# A minibinder for a LAGLIDADG homing endonuclease domain

Target, a homing endonuclease LAGLIDADG domain-containing protein from the Patescibacteria group: MGSRSKINLAYVADFLDGDGSLMFQIKKRKDGALKKRLMATICFYQDTRHERELYWIQQRFGIGCISRRNDGMTELRINGYAQVRDILKKLIPYKSYSPFLV

Starting binder, 67 residues: MNSLEFFLRVENSEPEVKRELYPIFVDVFPDVEEDVSNEEAKRVIEKLKKRVEEAEKKYGVEFDYEQ

Backbone model:
Amino acid sequence: MGSRSKINLAYVADFLDGDGSLMFQIKKRKDGALKKRLMATICFYQDTRHERELYWIQQRFGIGCISRRNDGMTELRINGYAQVRDILKKLIPYKSYSPFLV
Amino acid sequence: MNSLEFFLRVENSEPEVKRELYPIFVDVFPDVEEDVSNEEAKRVIEKLKKRVEEAEKKYGVEFDYEQ
């Protein structure tokens, strides 16, 4: 929870806002249980020539899969209900003040 | 696909609009397991729909979602 973490998180928030996507789903369970599954995904996109930023984000959270596309873009995909919720909790303090760190 | 299935996707939206969803997601979704009862799922969907509709009205946009 140090100052470095806050600065890094502001950068991640700006990245998600500009070049990312957020997806949420509620699905029926396959095994016939009377429960539903909550699912969530964050994707970050970057030109492959600048993909180091995606690896930096991956290393900071310790999660996610990076893959290169055929069109010169690279993406970091983070799947997981709890993981996405935790990341968004951390980004909330920066949602209104991201320009402050530009 | 049938009943109670819900989908929300946010891409290529205004940054301010996208940021509005962070606290909505956190506030609506409990700190519990990702598998929830049908009744909990129903409550989550109703709450989320209300919060999303409020945001759509506030910013004059339409989110891509299905309930």
């Amino acid at each position: 929870m140090g100052s470095r973490s806050k600065i890094n998180l502001a950068y991640v928030a700006d990245f998600l806002d500009g070049d990312g996507s957020l997806m949420f789903q509620i699905k029926k369970r396959k095994d016939g249980a009377l429960k539903k599954r909550l699912m969530a995904t964050i994707c970050f996109y970057q030109d492959t020539r600048h993909e180091r930023e995606l690896y930096w984000i991956q290393q900071r959270f310790g999660i996610g899969c990076i893959s290169r596309r055929n069109d010169g873009m690279t993406e970091l995909r983070i799947n997981g209900y709890a993981q996405v919720r935790d990341i968004l909790k951390k980004l909330i303090p920066y949602k209104s003040y991201s320009p402050f760190l530009v | 696909m049938n009943s109670l299935e819900f989908f929300l996707r946010v891409e290529n939206s205004e940054p301010e609009v996208k940021r509005e969803l962070y606290p909505i997601f956190v506030d609506v979704f409990p700190d519990v397991e990702e598998d929830v009862s049908n009744e909990e799922a129903k409550r989550v969907i109703e709450k989320l729909k209300k919060r999303v509709e409020e945001a759509e009205k506030k910013y004059g946009v339409e989110f891509d979602y299905e309930q």

The site combines the target's strands at G20 to K28 and K35 to L38 with helical surfaces around D17 and from Y81 to I92. The binder pairs its first strand with target L22 to I26, rests its first helix near D17 and L88, and runs a loop and second strand past R37. Nothing here is measured: all structures and effects on binding are computed predictions.

Each trial changes the reference, meaning the best design so far, initially the starting binder. Changes carry forward only where stated.

## The first strand and surrounding positions

Trial 1 changes F to H at position 6 and E to K at position 34, and the complex is predicted to form about as readily. Binder H6 keeps its backbone hydrogen bond and packing with target I26 but leaves F24. Binder K34 still pairs with target L38, while bringing a positive charge near R37. Neither apparent drawback shows in the combined result.

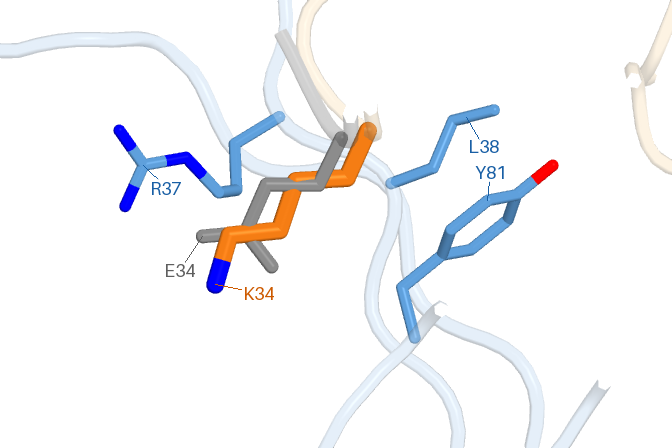
E to K at position 34 beside target R37, L38 and Y81, with the old side chain gray, the new one orange and target residues blue. In every panel, a dashed line is a polar contact in that particular model; the text follows the consensus of the predictions, so the two can differ.

Trial 2 changes F to V at position 63: likely on par with the reference. Neither side chain in this binder loop makes lasting contact with the target, which probably explains the indifference.

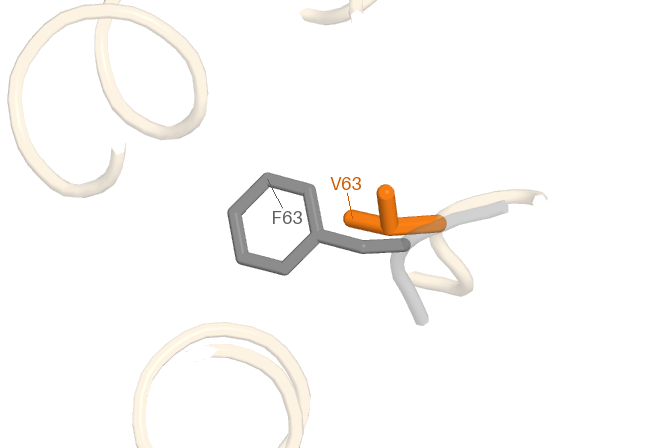
F to V at position 63, with no target residue near enough to draw.

In trial 3, F to W at position 7 with I to A at position 24 counts as a predicted winner. The larger ring at binder position 7 stays against target M23 but leaves Q25, and binder position 24 is off the interface either way. The contacts do not explain the gain, and neither change can be credited alone. Both enter the reference.

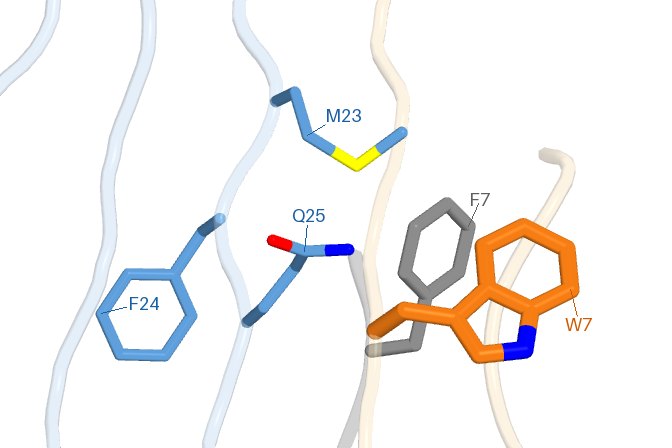
F to W at position 7, with target M23, F24 and Q25.

With S to N at position 3 in trial 4, modelled binding appears diminished. Both residues make the same backbone hydrogen bond to target K28, so the local contacts leave the loss unexplained.

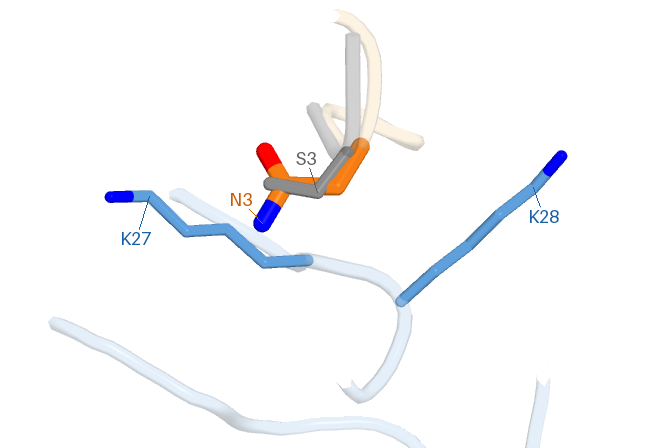
S to N at position 3, with target K27 and K28.

Trial 5 makes F to H at position 6 alone, and predicted binding worsens. Binder F6 packs on target F24 and I26 and pairs with the I26 backbone, whereas H6 only grazes F24 and Q25. The smaller, more polar ring probably suits this hydrophobic patch less well, although trial 1 tolerates it in a different background.

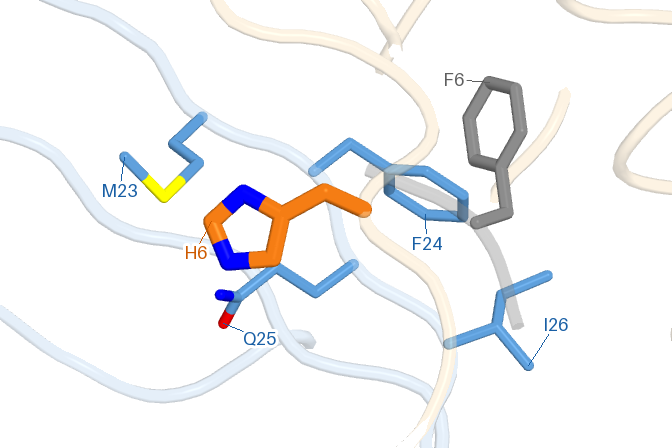
F to H at position 6, with target M23, F24, Q25 and I26.

After trial 6, L to A at position 4 with F to H at position 6, the modelled interface is much less stable. Binder A4 largely gives up the leucine's packing on target Q25 and K27, and H6 retains only the backbone bond to I26. Stripping nonpolar surface from both positions may compound the damage.

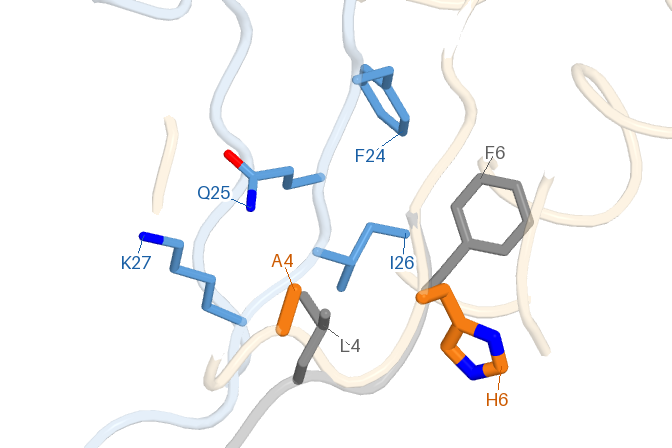
L to A at position 4 and F to H at position 6, with target F24, Q25, I26 and K27.

Trial 7 combines S to N at position 3 with F to H at position 6, and the complex is expected to form far less readily. The backbone bonds to target K28 and I26 survive, but binder position 6 loses its packing. Each change is unfavorable alone, and their costs seem to accumulate.

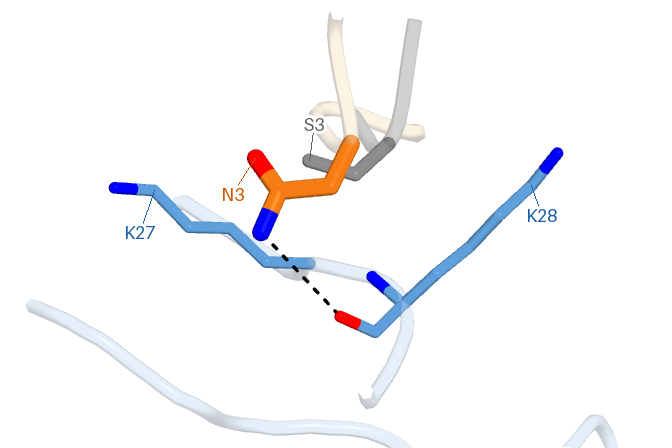
S to N at position 3, with target K27 and K28.

## The first helix and the loop that follows

Trial 8 changes P to K at position 23 and E to P at position 33: likely a better binder than the reference. Binder K23 packs on target I92 as the proline does, and position 33 remains marginal to the interface. Binder K18 and Y22 gain hydrogen bonds to the target backbone around L16 to G20. Removing a proline from the helix and placing one in a loop may settle the binder's shape, but the two effects cannot be separated. Both changes carry forward.

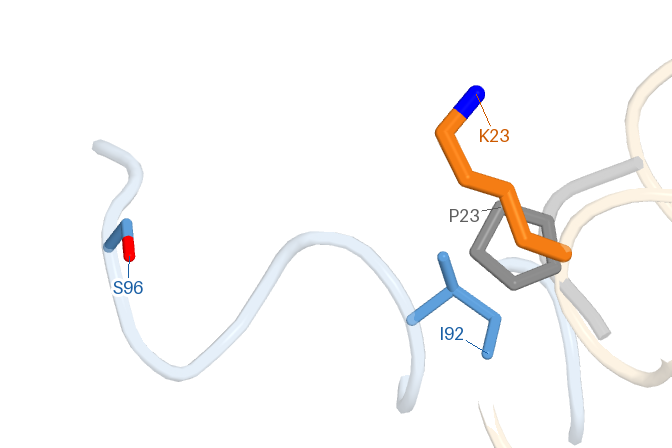
P to K at position 23, with target I92 and S96.

In trial 9, F to K at position 6 with E to Y at position 34 is a heavy predicted loser. Binder K6 keeps the backbone bond to target I26 but no longer covers F24. Binder Y34 packs on target R37 and Y81 without the glutamate's salt bridge to R37. Either loss could matter, though position 6 fits the pattern of trial 5.

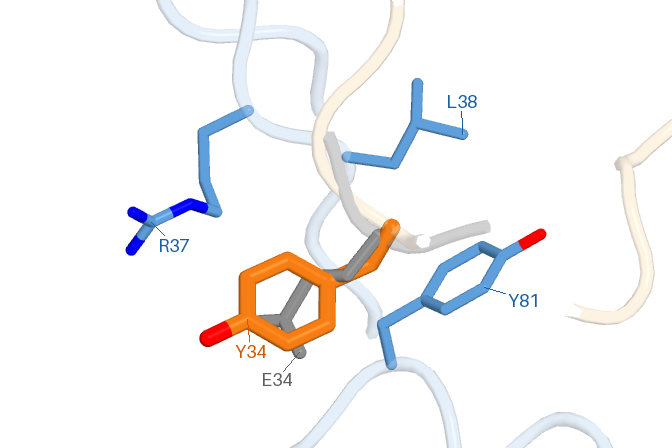
E to Y at position 34, with target R37, L38 and Y81.

With P to K at position 15 and E to D at position 34 in trial 10, predicted binding appears diminished. Binder K15 adds a salt bridge to target D14, and D34 keeps the one to R37. Elsewhere, binder Y22, P30 and V32 lose hydrogen bonds, so an extra charge pair does not guarantee a better interface.

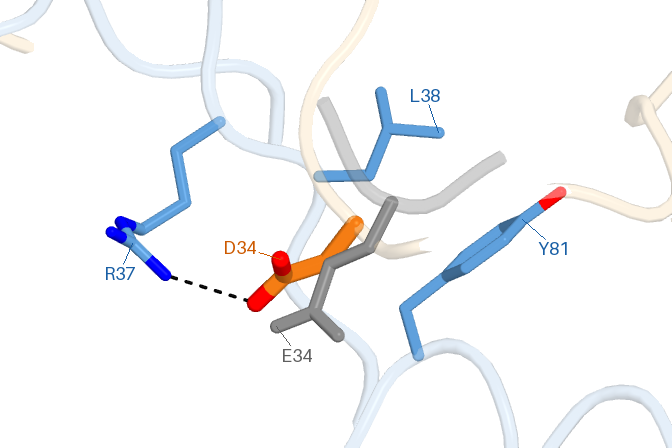
E to D at position 34, with target R37, L38 and Y81.

## The N-terminal loop, paired strand and D17 surface

Trial 11 changes L to E at position 4 and L to F at position 8, and computed binding worsens. Binder E4 trades packing on target Q25 and K27 for a salt bridge and backbone bond with K28, while binder S3 loses its bond there. Binder F8 keeps the pairing with target F24. The shifted contacts near the terminus may be the cost, but neither change is isolated.

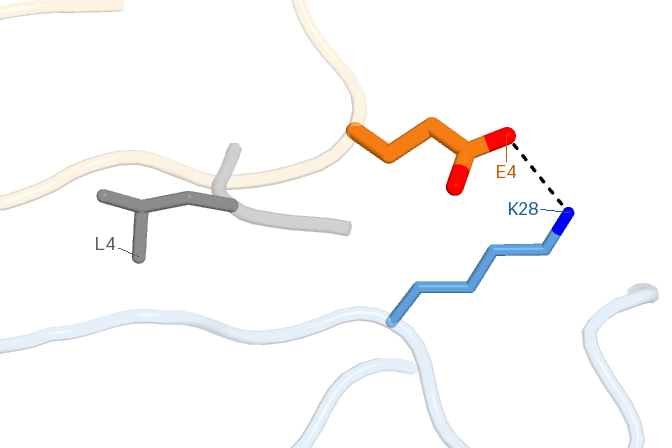
L to E at position 4 near target K28, with the old binder laid onto the new pose.

After trial 12, L to N at position 4 with R to W at position 9, the modelled interface is less stable. Binder N4 replaces its packing with a hydrogen bond to target Q25. Binder W9, despite its size, only brushes the M23 that the arginine rests on. Lost packing at either position could be responsible.

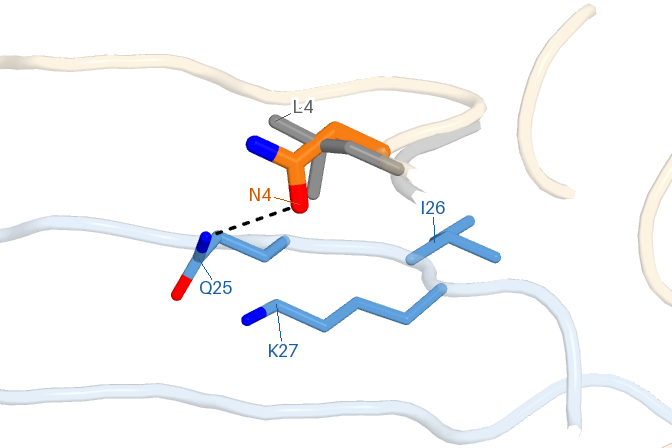
L to N at position 4, with target Q25, I26 and K27.

Trial 13 changes R to Y at position 19 and V to W at position 44, and the complex is predicted to form far less readily. Binder Y19 packs on target D17, L91, I92 and K95, but loses the arginine's salt bridge to D17 and hydrogen bond to the I92 backbone. Binder W44 loses the valine's faint contact with target I26. The missing charge is a plausible cause, as is bulky tryptophan disturbing the second helix.

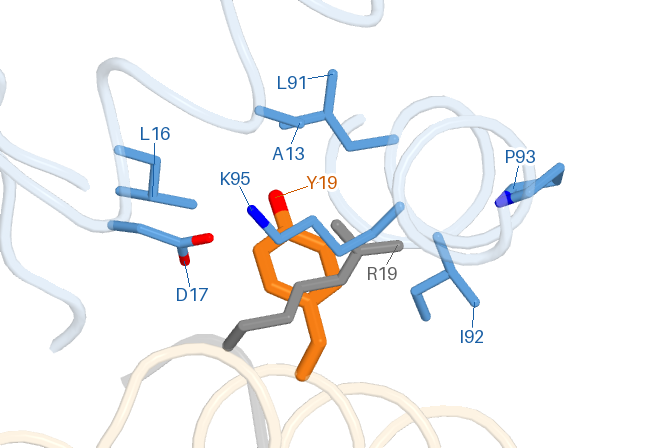
R to Y at position 19, with target A13, L16, D17, L91, I92, P93 and K95.

Trial 14 changes L to E at position 8: likely a much poorer binder than the reference. Binder position 8 loses its backbone bond to target F24, and the pairing of binder S3 and E5 with target K28 and I26 also goes. Since phenylalanine preserves the F24 bond in trial 11, the strand probably needs a hydrophobic residue here to stay in register.

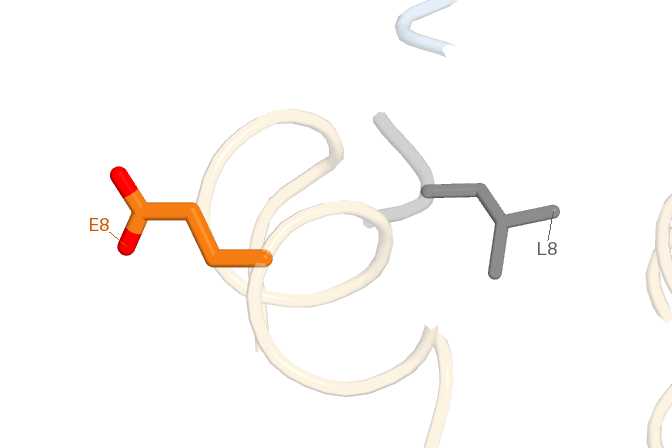
L to E at position 8, with the old binder laid onto the new pose and no target residue near enough to draw.

In trial 15, V to Y at position 10 with Y to L at position 22 counts as a predicted loser. The pose shifts. Binder Y10 abandons strand pairing with target L22 for hydrogen bonds to D17 and K95. The leucine at binder position 22 touches target I92 and K95, giving up the tyrosine's packing on L16, L22 and L88 and its bonds to the L16 and G20 backbone. The new contacts apparently do not compensate.

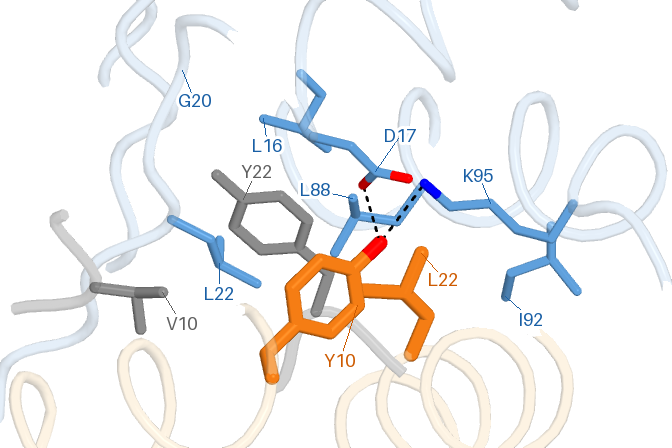
V to Y at position 10 and Y to L at position 22, with target L16, D17, G20, L22, L88, I92 and K95.

With E to I at position 5 in trial 16, modelled binding appears diminished. Binder I5 makes the same contacts with target I26 and K36, so these offer no explanation. Removing an acid from a lysine-rich neighborhood may contribute.

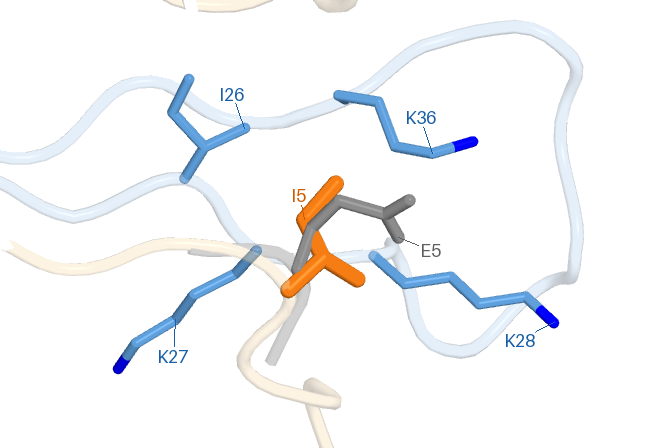
E to I at position 5, with target I26, K27, K28 and K36.

## Around target F24 and Y81

Trial 17 changes E to R at position 11 and F to M at position 29, and predicted binding holds. Binder R11 stays on target S21 and reaches Y45, but approaches the like-charged R69. Binder M29 covers target F24 and Y81 while releasing L38. These differences may be minor or may cancel.

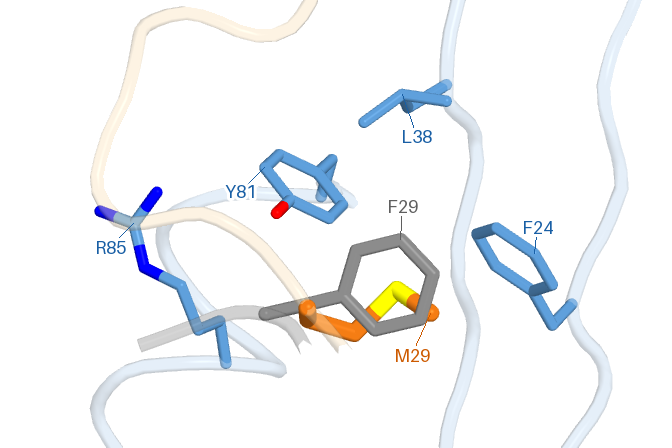
F to M at position 29, with target F24, L38, Y81 and R85.

After trial 18, M to R at position 1 with V to H at position 32, the modelled interface is less stable. Binder position 1 stays clear of the target, while H32 loses the hydrogen bonds that the valine's backbone makes to target Y81 and R85. A changed loop shape is a plausible cause.

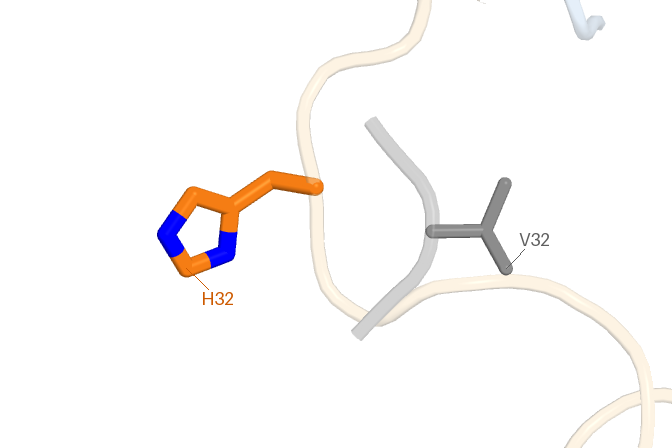
V to H at position 32, with the old binder laid onto the new pose and no target residue near enough to draw.

Trial 19 changes F to M at position 25, and the complex is predicted to form more readily. Binder M25 keeps the packing on target L22 and L88 but drops F24, Y81 and R85. Meanwhile binder F6 regains target I26, and L4 moves from Q25 and K27 to K36. A slimmer, flexible side chain may let the surfaces seat better despite touching less. The change is kept.

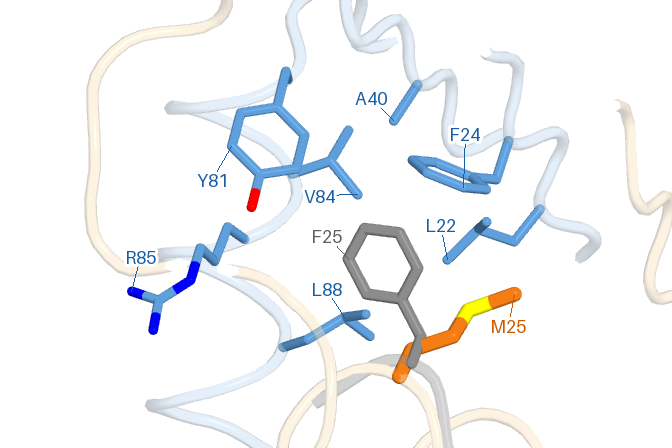
F to M at position 25, with target L22, F24, A40, Y81, V84, R85 and L88.

## The whole interface

The best design carries W7, K23, A24, M25 and P33. It is predicted to bind far better than the start, with a confidently modelled interface.

Final binder: MNSLEFWLRVENSEPEVKRELYKAMVDVFPDVPEDVSNEEAKRVIEKLKKRVEEAEKKYGVEFDYEQ

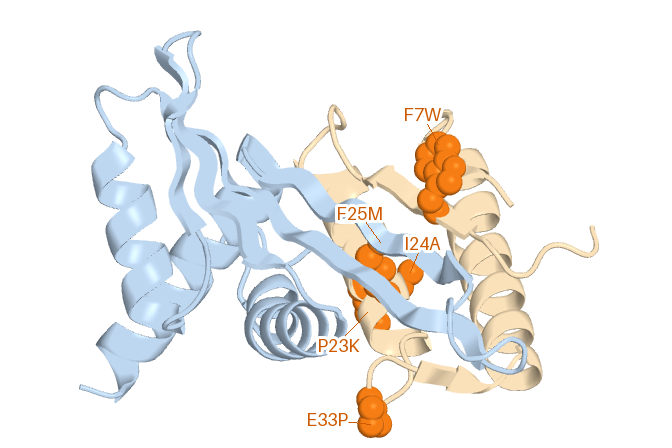
The final complex, with the target pale blue, the binder pale orange and side chains that differ from the start as orange spheres.

The predictions favor a binder whose positions 6, 8 and 10 pair with the backbone of target I26, F24 and L22. Position 6 does best with phenylalanine and position 8 with a hydrophobic residue such as leucine. Target L22, L88 and I92 are covered by binder Y22, M25 and V26, with methionine preferred over phenylalanine at 25.

The favored design also matches charges: binder R19 meets target D17, and binder D31, E34 and D35 meet target R85, R37 and R29. These charges are not tested in isolation, and lysine at 34 is tolerated in one pairing. Lysine at helical position 23 and proline at loop position 33 are favored together, as are W7 and A24.

The predictions argue against histidine at binder position 6, glutamate at 8, asparagine at 3 and isoleucine at 5. Evidence from paired changes also cautions against lysine at 6 and against replacing L4, V10, R19, Y22 or V32.